# Nanobody replacements against a putative serine hydrolase

The starting design is a 120-residue nanobody (VHH) that sits against a putative serine hydrolase from the FCB group, using all three CDR loops and a little framework.

Target sequence, possibly one domain of the protein: MQRITLPRTTQAASARPAPSASAAAGTSPTMVFLHESLGCIETWREFPAFLAEAAGLDAIVYDRLGYGLSAPMPDTPRGLDYLHIEAERLFRLLDILGIGEVVLFGHSDGGSIALLAAAMQPQRVRAVITEGAHVFVEEETLEGVRIAQALMAKTDLPVRLARYHGDKVARLTAAWIDTWLSPGFRDWNIETSLRAARCPALIIQGEADEYGTPAQVEAIVKGWGGTAEALLLPGARHTPHREATKAVMAATTAFLATALA

Starting nanobody: QVKLQQSGGGLVQPGGSLRLSCAASESLFSFYFIGWYRQAPGNQRELVATITRTGRTYYADSVKGRFTISRDNAKNTVYLQMNNLEPGDTAVYYCNLEESVGSIILDSYWGQGTQVTVSS

Co-folded model of the target and the binder:
Amino acid sequence: MQRITLPRTTQAASARPAPSASAAAGTSPTMVFLHESLGCIETWREFPAFLAEAAGLDAIVYDRLGYGLSAPMPDTPRGLDYLHIEAERLFRLLDILGIGEVVLFGHSDGGSIALLAAAMQPQRVRAVITEGAHVFVEEETLEGVRIAQALMAKTDLPVRLARYHGDKVARLTAAWIDTWLSPGFRDWNIETSLRAARCPALIIQGEADEYGTPAQVEAIVKGWGGTAEALLLPGARHTPHREATKAVMAATTAFLATALA
Amino acid sequence: QVKLQQSGGGLVQPGGSLRLSCAASESLFSFYFIGWYRQAPGNQRELVATITRTGRTYYADSVKGRFTISRDNAKNTVYLQMNNLEPGDTAVYYCNLEESVGSIILDSYWGQGTQVTVSS
Repeated sequence: MQRITLPRTTQAASARPAPSASAAAGTSPTMVFLHESLGCIETWREFPAFLAEAAGLDAIVYDRLGYGLSAPMPDTPRGLDYLHIEAERLFRLLDILGIGEVVLFGHSDGGSIALLAAAMQPQRVRAVITEGAHVFVEEETLEGVRIAQALMAKTDLPVRLARYHGDKVARLTAAWIDTWLSPGFRDWNIETSLRAARCPALIIQGEADEYGTPAQVEAIVKGWGGTAEALLLPGARHTPHREATKAVMAATTAFLATALA
Repeated sequence: QVKLQQSGGGLVQPGGSLRLSCAASESLFSFYFIGWYRQAPGNQRELVATITRTGRTYYADSVKGRFTISRDNAKNTVYLQMNNLEPGDTAVYYCNLEESVGSIILDSYWGQGTQVTVSS
């Protein structure tokens, strides 16, 4: 598994995947992990390594621009297209690394990026797995973000985030909160973009997810251009890979065995 | 910082009912994800019921239709109403209050546990 941090120009700065000497390496997809709105490489813990091993795939995890040990975000405010821009950055990274085909595992807005990436370059994405992905804004989404905003003010959340992000916490948290709570973002919707996707998808959501209802899953499955299956996990919230690790691993490995066959 | 006081429980015959309560001293109660867990001798702790910040509920299959979770944010209290109790419901029951943002766990608090015994 390769751990990658980004300079401001979106170049791989930490590591490159080693080229395989076998013919199968040129035909095997690389698994790519896309972290959530407050996440980074470290917040995944051991999950990417465990899943990549179980699936028998090479994997990369990376800190998106503005997160973890990657360069800070630009000063420009986020727009309605910021998740498309993140998907473009992913493809630029893959080009620099010489990676052809991928399997995407995305969490939260990293899940939304995975969905968009599969629609934008369907020839490149062999399968998508998402956890708690969004395709539109709901009242549950807004309430979850408002609670996170309150916790930033009332708890040691900023200090805990600084352990992962250093001095970038204020900018990355403001970018998330201000964008998703803005009136202009209220109408953000990527459902129609999903029709261009061709690969199989596994759409995972906790039944107790505080940022979205099963309406997200229903919309993704109905709008997906390829085959899509839903997994609603009883008792899980917004981070199923932590909250229901065995179920997520079992479902994902079974899904990939079929999707990559 | 958060103090949890569990109450209820005890010995009951099959078919009986009990109500468990878990009261918190914290004004941020409405921000917590709340769950009831149980642990029988020789078993791992299992999730019984959860209720979200917005009032959506989940129940384990073994208790659906018999148990009801509820929360009263004005009283900082969560309840588990247990009806039609069976000997298999015998366990120590724990309430859990947890707050997390994405992958970051801020606080997690466990009650002291209360014994529920359903006589055979």

All structures and binding effects described here are computed predictions and have not been measured. Numbering runs sequentially along each chain and follows no antibody scheme.

In CDR1, Phe31 rests on a target helix carrying Ile147, Ala150 and Leu151. CDR2 lies along target loops around Ala208, Asp209 and Pro234. CDR3 reaches the target's Glu36, Leu38, Leu157 and Arg160, while its Glu98 pairs with the target's Arg237 and Arg242. Each candidate is made from, and compared with, the best design so far, called the baseline.

## T54L/S103G

The binder's Thr54 in CDR2 has no steady contact, while Ser103 in CDR3 hydrogen-bonds to the target's Glu36 through both backbone and side chain. With leucine and glycine, the modelled interaction gets stronger, and this candidate becomes the baseline.

Leu54 lies against the target's Glu143, and the Gly103 backbone bonds to Glu36 and Thr239. The binder's Arg53 also gains a salt bridge to the target's Glu210. Added packing or a better-seated CDR3 could explain the gain, but the pair leaves the credit undivided.

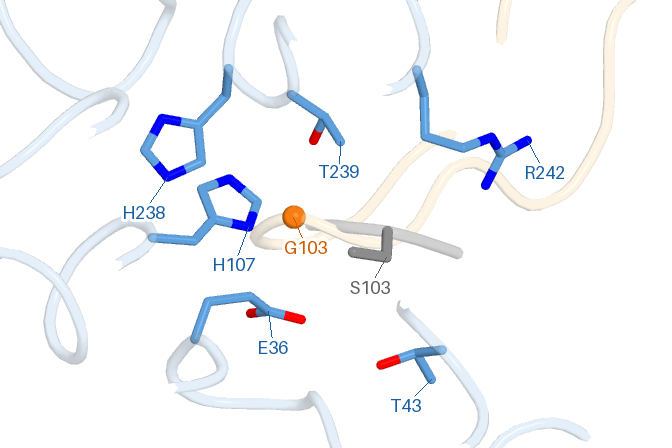
S103G near Glu36, His238 and Thr239, with the old side chain in gray, the new one in orange and target residues in blue. Here and below, any dashes link polar atoms that lie close in one sampled model; only those that persist from model to model count as bonds in the text.

## L54F/L106K

The binder's Leu54 touches the target's Glu143, and Leu106 in CDR3 leans on the target's Arg160. Replacing them with phenylalanine and lysine scores far below the baseline.

The prediction finds no reliable pose, so new contacts cannot be read. A bulky ring at 54 or a positive charge beside Arg160 might be responsible.

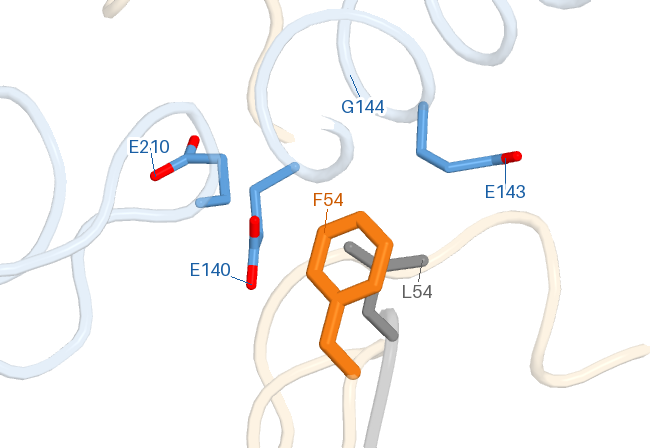
L54F with the target's Glu140, Glu143, Gly144 and Glu210.

## G102T/I104V

In CDR3, Gly102 makes a backbone hydrogen bond to the target's Tyr211, and Ile104 contacts the target's Leu38. With threonine and valine, the modelled interaction gets weaker.

Thr102 keeps the backbone bond, adds a bond to Glu36 and touches the target's Trp176 and Tyr211, but Val104 has no steady partner. Salt bridges from the binder's Arg53 to Glu210 and Glu99 to Arg160 disappear. These losses may outweigh what threonine adds.

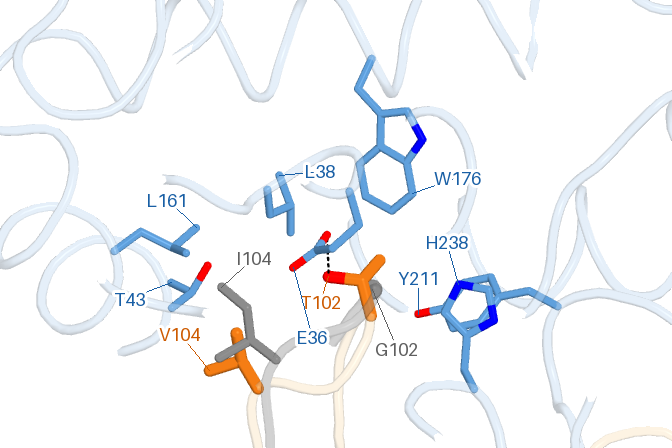
G102T/I104V with the target's Glu36, Leu38, Trp176 and Tyr211.

## Y58R/I105L

The binder's Tyr58 in CDR2 rests against the target's Glu207, and Ile105 in CDR3 against the target's Arg242 and Glu243. The arginine and leucine candidate scores far below the baseline.

Arg58 still touches Glu207 and bonds to its backbone, while Leu105 only grazes Arg242. The binder's Arg53 loses its salt bridge. Losing the flat ring or isoleucine's branched shape could each loosen the fit.

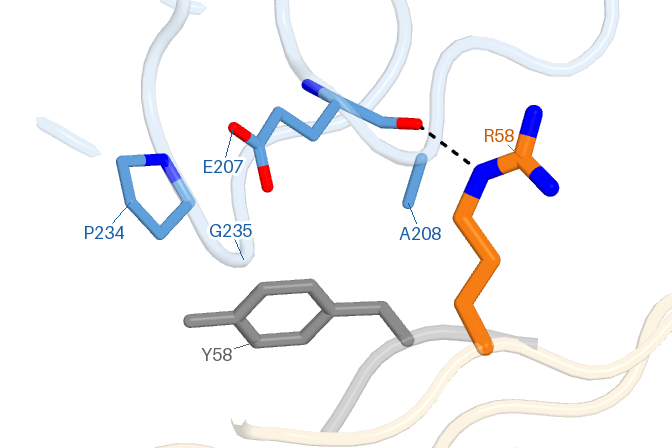
Y58R with the target's Glu207, Ala208, Pro234 and Gly235.

## E98D

The binder's Glu98 forms a salt bridge with the target's Arg237 but also sits near the like-charged Glu243. Shortening it to aspartate leaves the modelled interaction essentially unchanged, and the baseline stays.

Asp98 keeps the bridge and is no longer close to Glu243. Either acid seems able to serve Arg237, and easing the apparent repulsion brings no clear benefit.

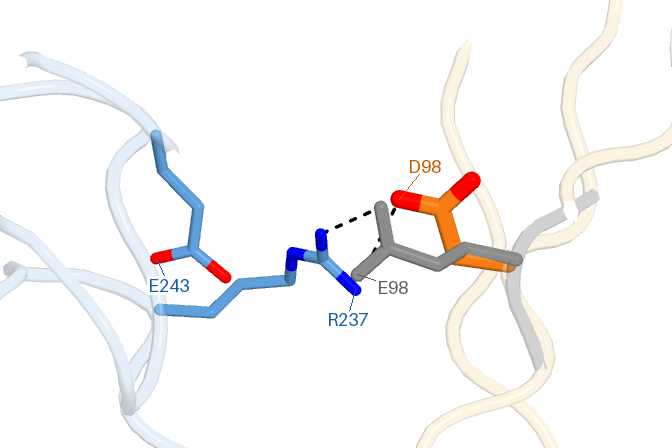
E98D with the target's Arg237 and Glu243.

## F33Y/L54I

Phe33 in CDR1 lies against the target's Glu210 and Arg237, and the binder's Leu54 against Glu143. Tyrosine and isoleucine score about level with the baseline and are not kept.

Both keep the same partners. The added hydroxyl finds no hydrogen bond to the target, which may explain why so little changes.

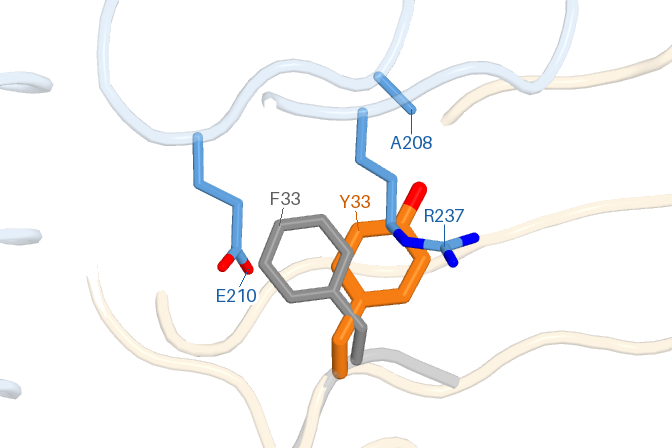
F33Y with the target's Ala208, Glu210 and Arg237.

## L54R/R56Y

In CDR2, Leu54 contacts the target's Glu143, while Arg56 only brushes the target loop between Glu207 and Pro214. With arginine at 54 and tyrosine at 56, the modelled interaction holds about steady, so the baseline stands.

Arg54 spreads across the target's Glu140, Glu143 and Glu210, bonding to the Glu210 backbone. Tyr56 settles on Ala208, while the binder's Tyr58 leaves Glu207. Arginine plausibly suits this acidic patch, but gains and losses may cancel.

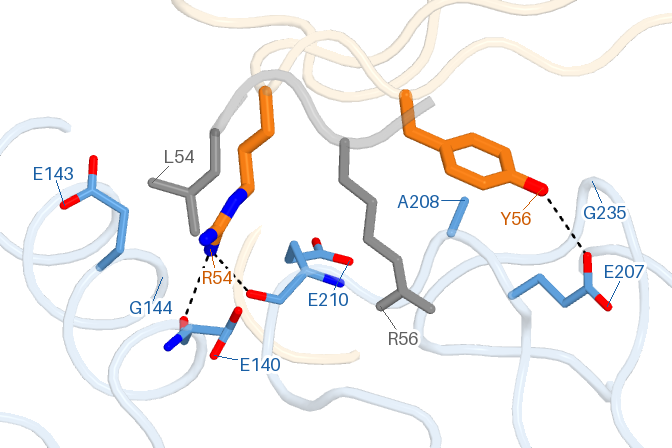
L54R/R56Y with the target's Glu140, Glu143, Ala208 and Glu210.

## F31Q/R53Y

The binder's Phe31 covers the target's Ile147, Ala150 and Leu151, and Arg53 touches Ile147 while pairing with Glu210. Glutamine and tyrosine make the modelled interaction much weaker.

Gln31 reaches only Leu151, and Tyr53 keeps the packing but cannot form a salt bridge. Uncovering the nonpolar helix face is a likely cost, though the lost charge may contribute.

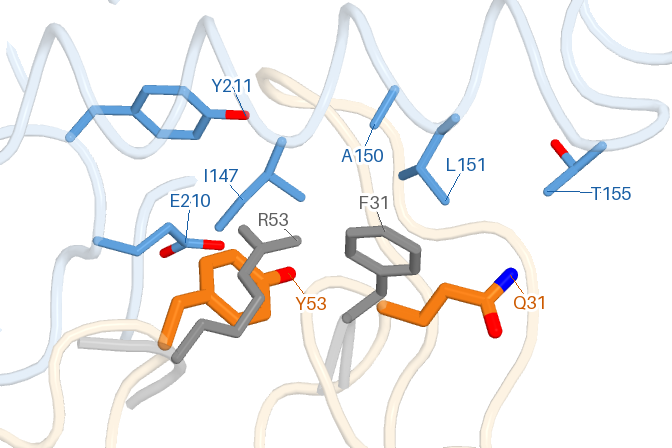
F31Q/R53Y with the target's Ile147, Ala150, Leu151 and Glu210.

## L54H

Histidine alone replaces the binder's Leu54, which lies on the target's Glu143. The candidate scores below the baseline.

His54 hydrogen-bonds to Glu143 and touches Glu140. However, the binder's Phe31 loses its hold on the helix, and neighbouring Tyr32 instead meets the target's Gly144 and Ile147. The new bond apparently fails to repay this rearrangement of CDR1.

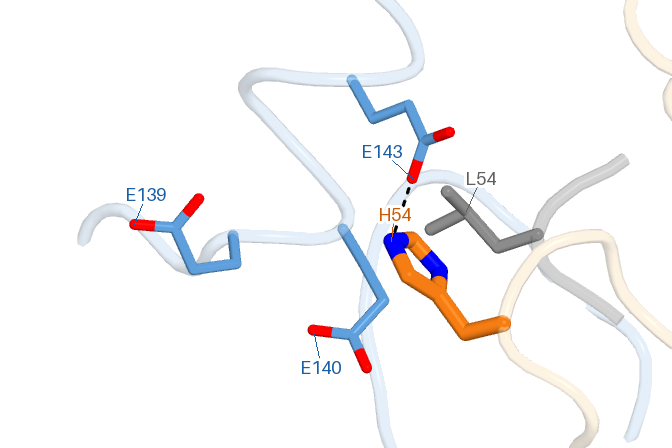
L54H with the target's Glu139, Glu140 and Glu143.

## L28K/I105G

Leu28 in CDR1 just grazes the target's Thr155, while the binder's Ile105 sits against Arg242 and Glu243. Lysine and glycine weaken the modelled interaction.

Lys28 remains peripheral, and Gly105 has only slight contact with Arg242. Lost packing and a floppier CDR3 are the more plausible causes, although I105G is not tested alone.

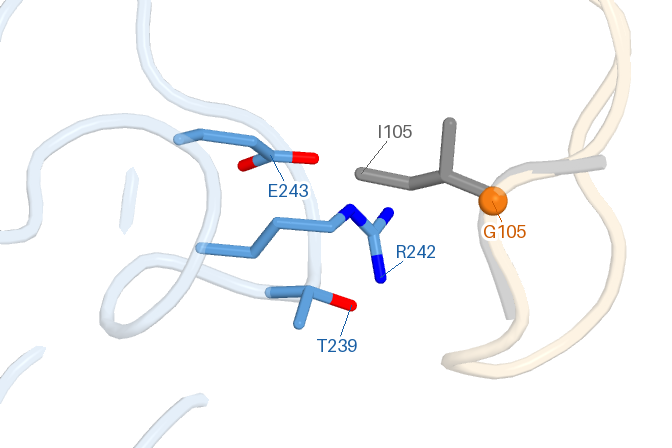
I105G with the target's Thr239, Arg242 and Glu243.

## G103Y

The binder's Gly103 bonds through its backbone to the target's Glu36 and Thr239. Tyrosine here scores below the baseline.

Tyr103 touches the target's Glu36, Leu38, Gly39 and Thr43 and bonds to the Leu38 backbone. Its own backbone trades Thr239 for Arg242, and the binder's Arg53 and Glu99 lose their salt bridges. Accommodating the ring probably shifts the loop at a cost to contacts elsewhere.

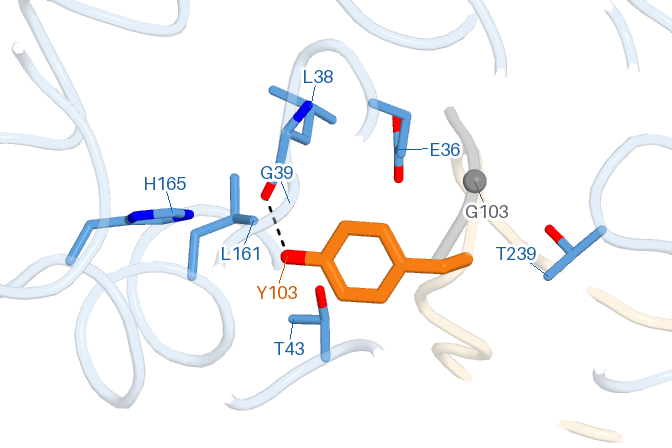
G103Y with the target's Glu36, Leu38, Gly39, Thr43 and Thr239.

## F33S

Serine replaces the binder's Phe33, whose ring lies against the target's Glu210 and Arg237. The modelled interaction gets stronger, making this the new baseline.

Ser33 touches both residues and hydrogen-bonds to Glu210, while the binder's Arg53 gives up its bridge to that glutamate. A small side chain probably fits this charged spot better than a ring, and the hydroxyl may help.

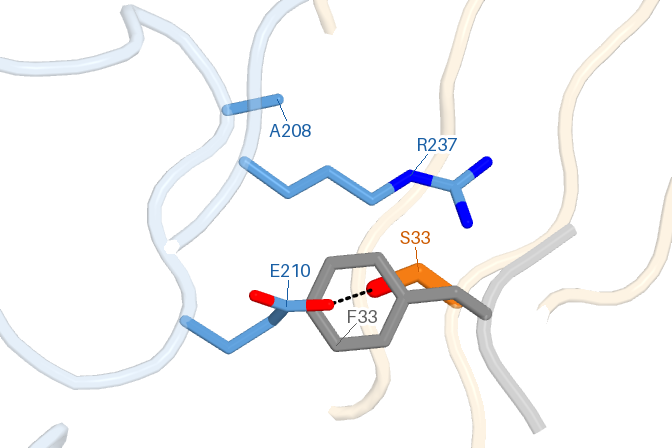
F33S with the target's Ala208, Glu210 and Arg237.

## S33V/I104F

The binder's Ser33 bonds to the target's Glu210, and in this baseline Ile104 contacts the target's Glu36, Leu38 and Thr43. Valine and phenylalanine score far below the baseline.

Val33 keeps the packing without the bond. Phe104 leaves Glu36 and extends to the target's Leu161 and Tyr164. The lost bond or a poorly fitting ring could be the cause, and the contacts alone do not explain so large a drop.

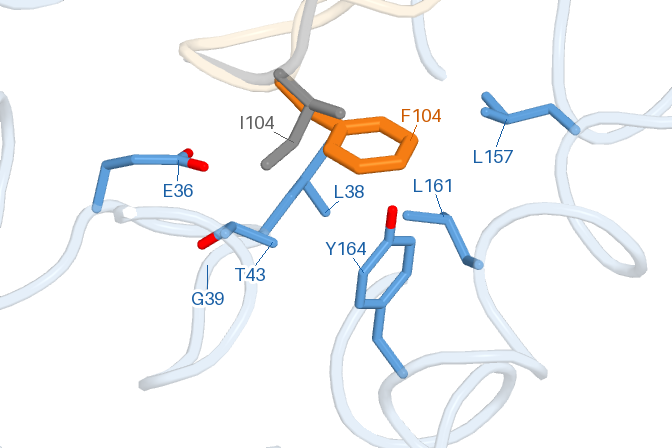
I104F with the target's Glu36, Leu38, Thr43, Leu161 and Tyr164.

## S33V/D107S

Valine again replaces Ser33, the binder's link to Glu210, while serine replaces Asp107 in CDR3, which forms a salt bridge with the target's Arg160. The modelled interaction is little changed, and the baseline is retained.

Val33 packs as before and Ser107 scarcely reaches Arg160. The binder's Ser100 now bonds to Glu210, perhaps covering for Ser33. This tolerance of valine points toward I104F as the main cost in the previous candidate.

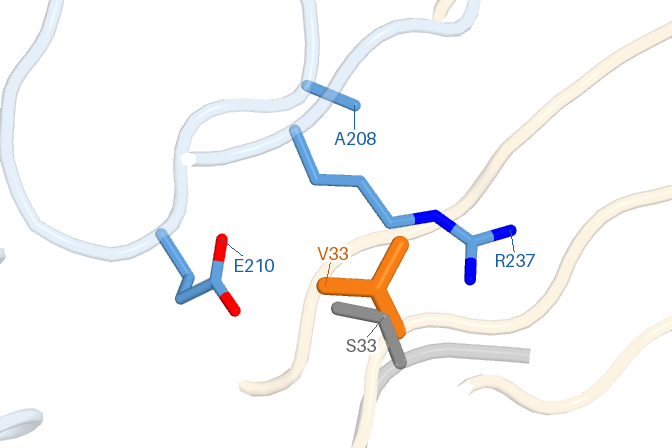
S33V with the target's Ala208, Glu210 and Arg237.

## T52L/S100R

Thr52 in CDR2 makes only glancing contact with the target's Ala208, and Ser100 in CDR3 has no steady partner. With leucine and arginine, the candidate scores above the baseline and replaces it.

Leu52 packs against Ala208 and Glu210. Arg100 forms a salt bridge with the target's Glu243 and lies along Arg237 despite their like charges. The binder's Glu98 is no longer near Glu243, and Ile105 loses contact with Glu243 and Thr239. Fuller packing and better charge pairing may both contribute.

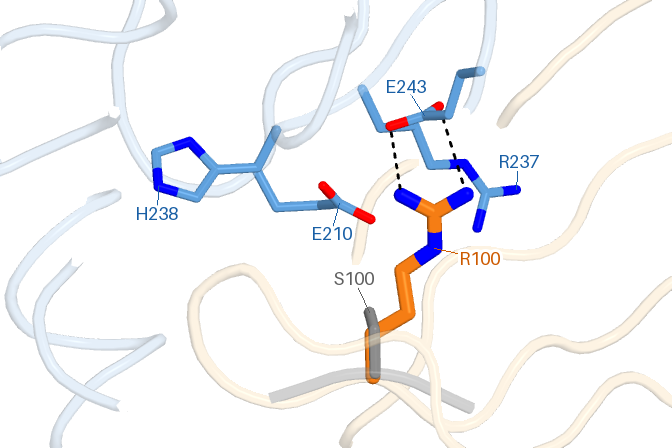
S100R with the target's Glu210, Arg237, His238 and Glu243.

## The resulting design

The best design carries F33S/T52L/T54L/S100R/S103G. It scores far above the starting nanobody, and its interface is predicted with confidence.

Its sequence: QVKLQQSGGGLVQPGGSLRLSCAASESLFSFYSIGWYRQAPGNQRELVATILRLGRTYYADSVKGRFTISRDNAKNTVYLQMNNLEPGDTAVYYCNLEERVGGIILDSYWGQGTQVTVSS

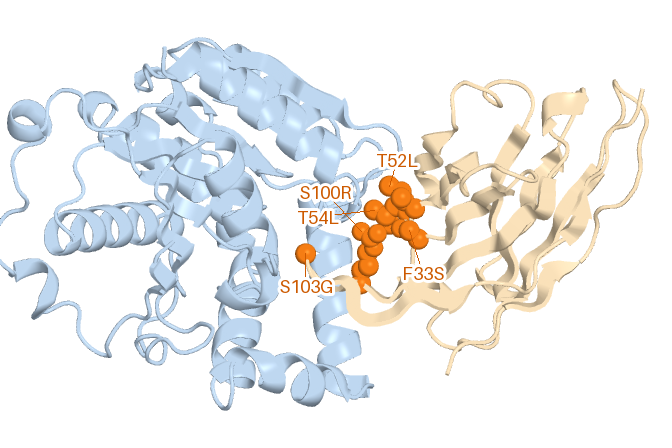
The whole final complex, with the target in pale blue, the binder in pale orange and side chains that differ from the start as orange spheres.

## What this target wants from a binder

In CDR1, the predictions favor Phe31 covering the target's nonpolar Ile147, Ala150 and Leu151, and a small residue, preferably serine, at 33 beside Glu210. In CDR2 they favor leucines at 52 and 54, against the target's Ala208 and Glu143, with Arg53 retained beside Ile147 and Tyr58 over Glu207, Pro234 and Gly235. Isoleucine and arginine also appear tolerated at 54.

In CDR3, they favor glycines at 102 and 103, whose backbones bond to the target's Tyr211, Glu36 and Thr239, flanked by Val101 and Ile104 on the target's Leu38. Arg100 complements the target's Glu243, while Glu99, Leu106 and Asp107 meet Arg160, though the Asp107 bridge appears dispensable. Ile105 is best retained, since both candidates that replace it score lower.

The predictions argue against rings at binder positions 54, 103 and 104, a polar residue at 31 and probably a positive charge at 106. Only histidine at 54 and tyrosine at 103 are isolated among these, so the rest remain tentative. Both show that a new hydrogen bond can accompany weaker predicted binding when established contacts are displaced.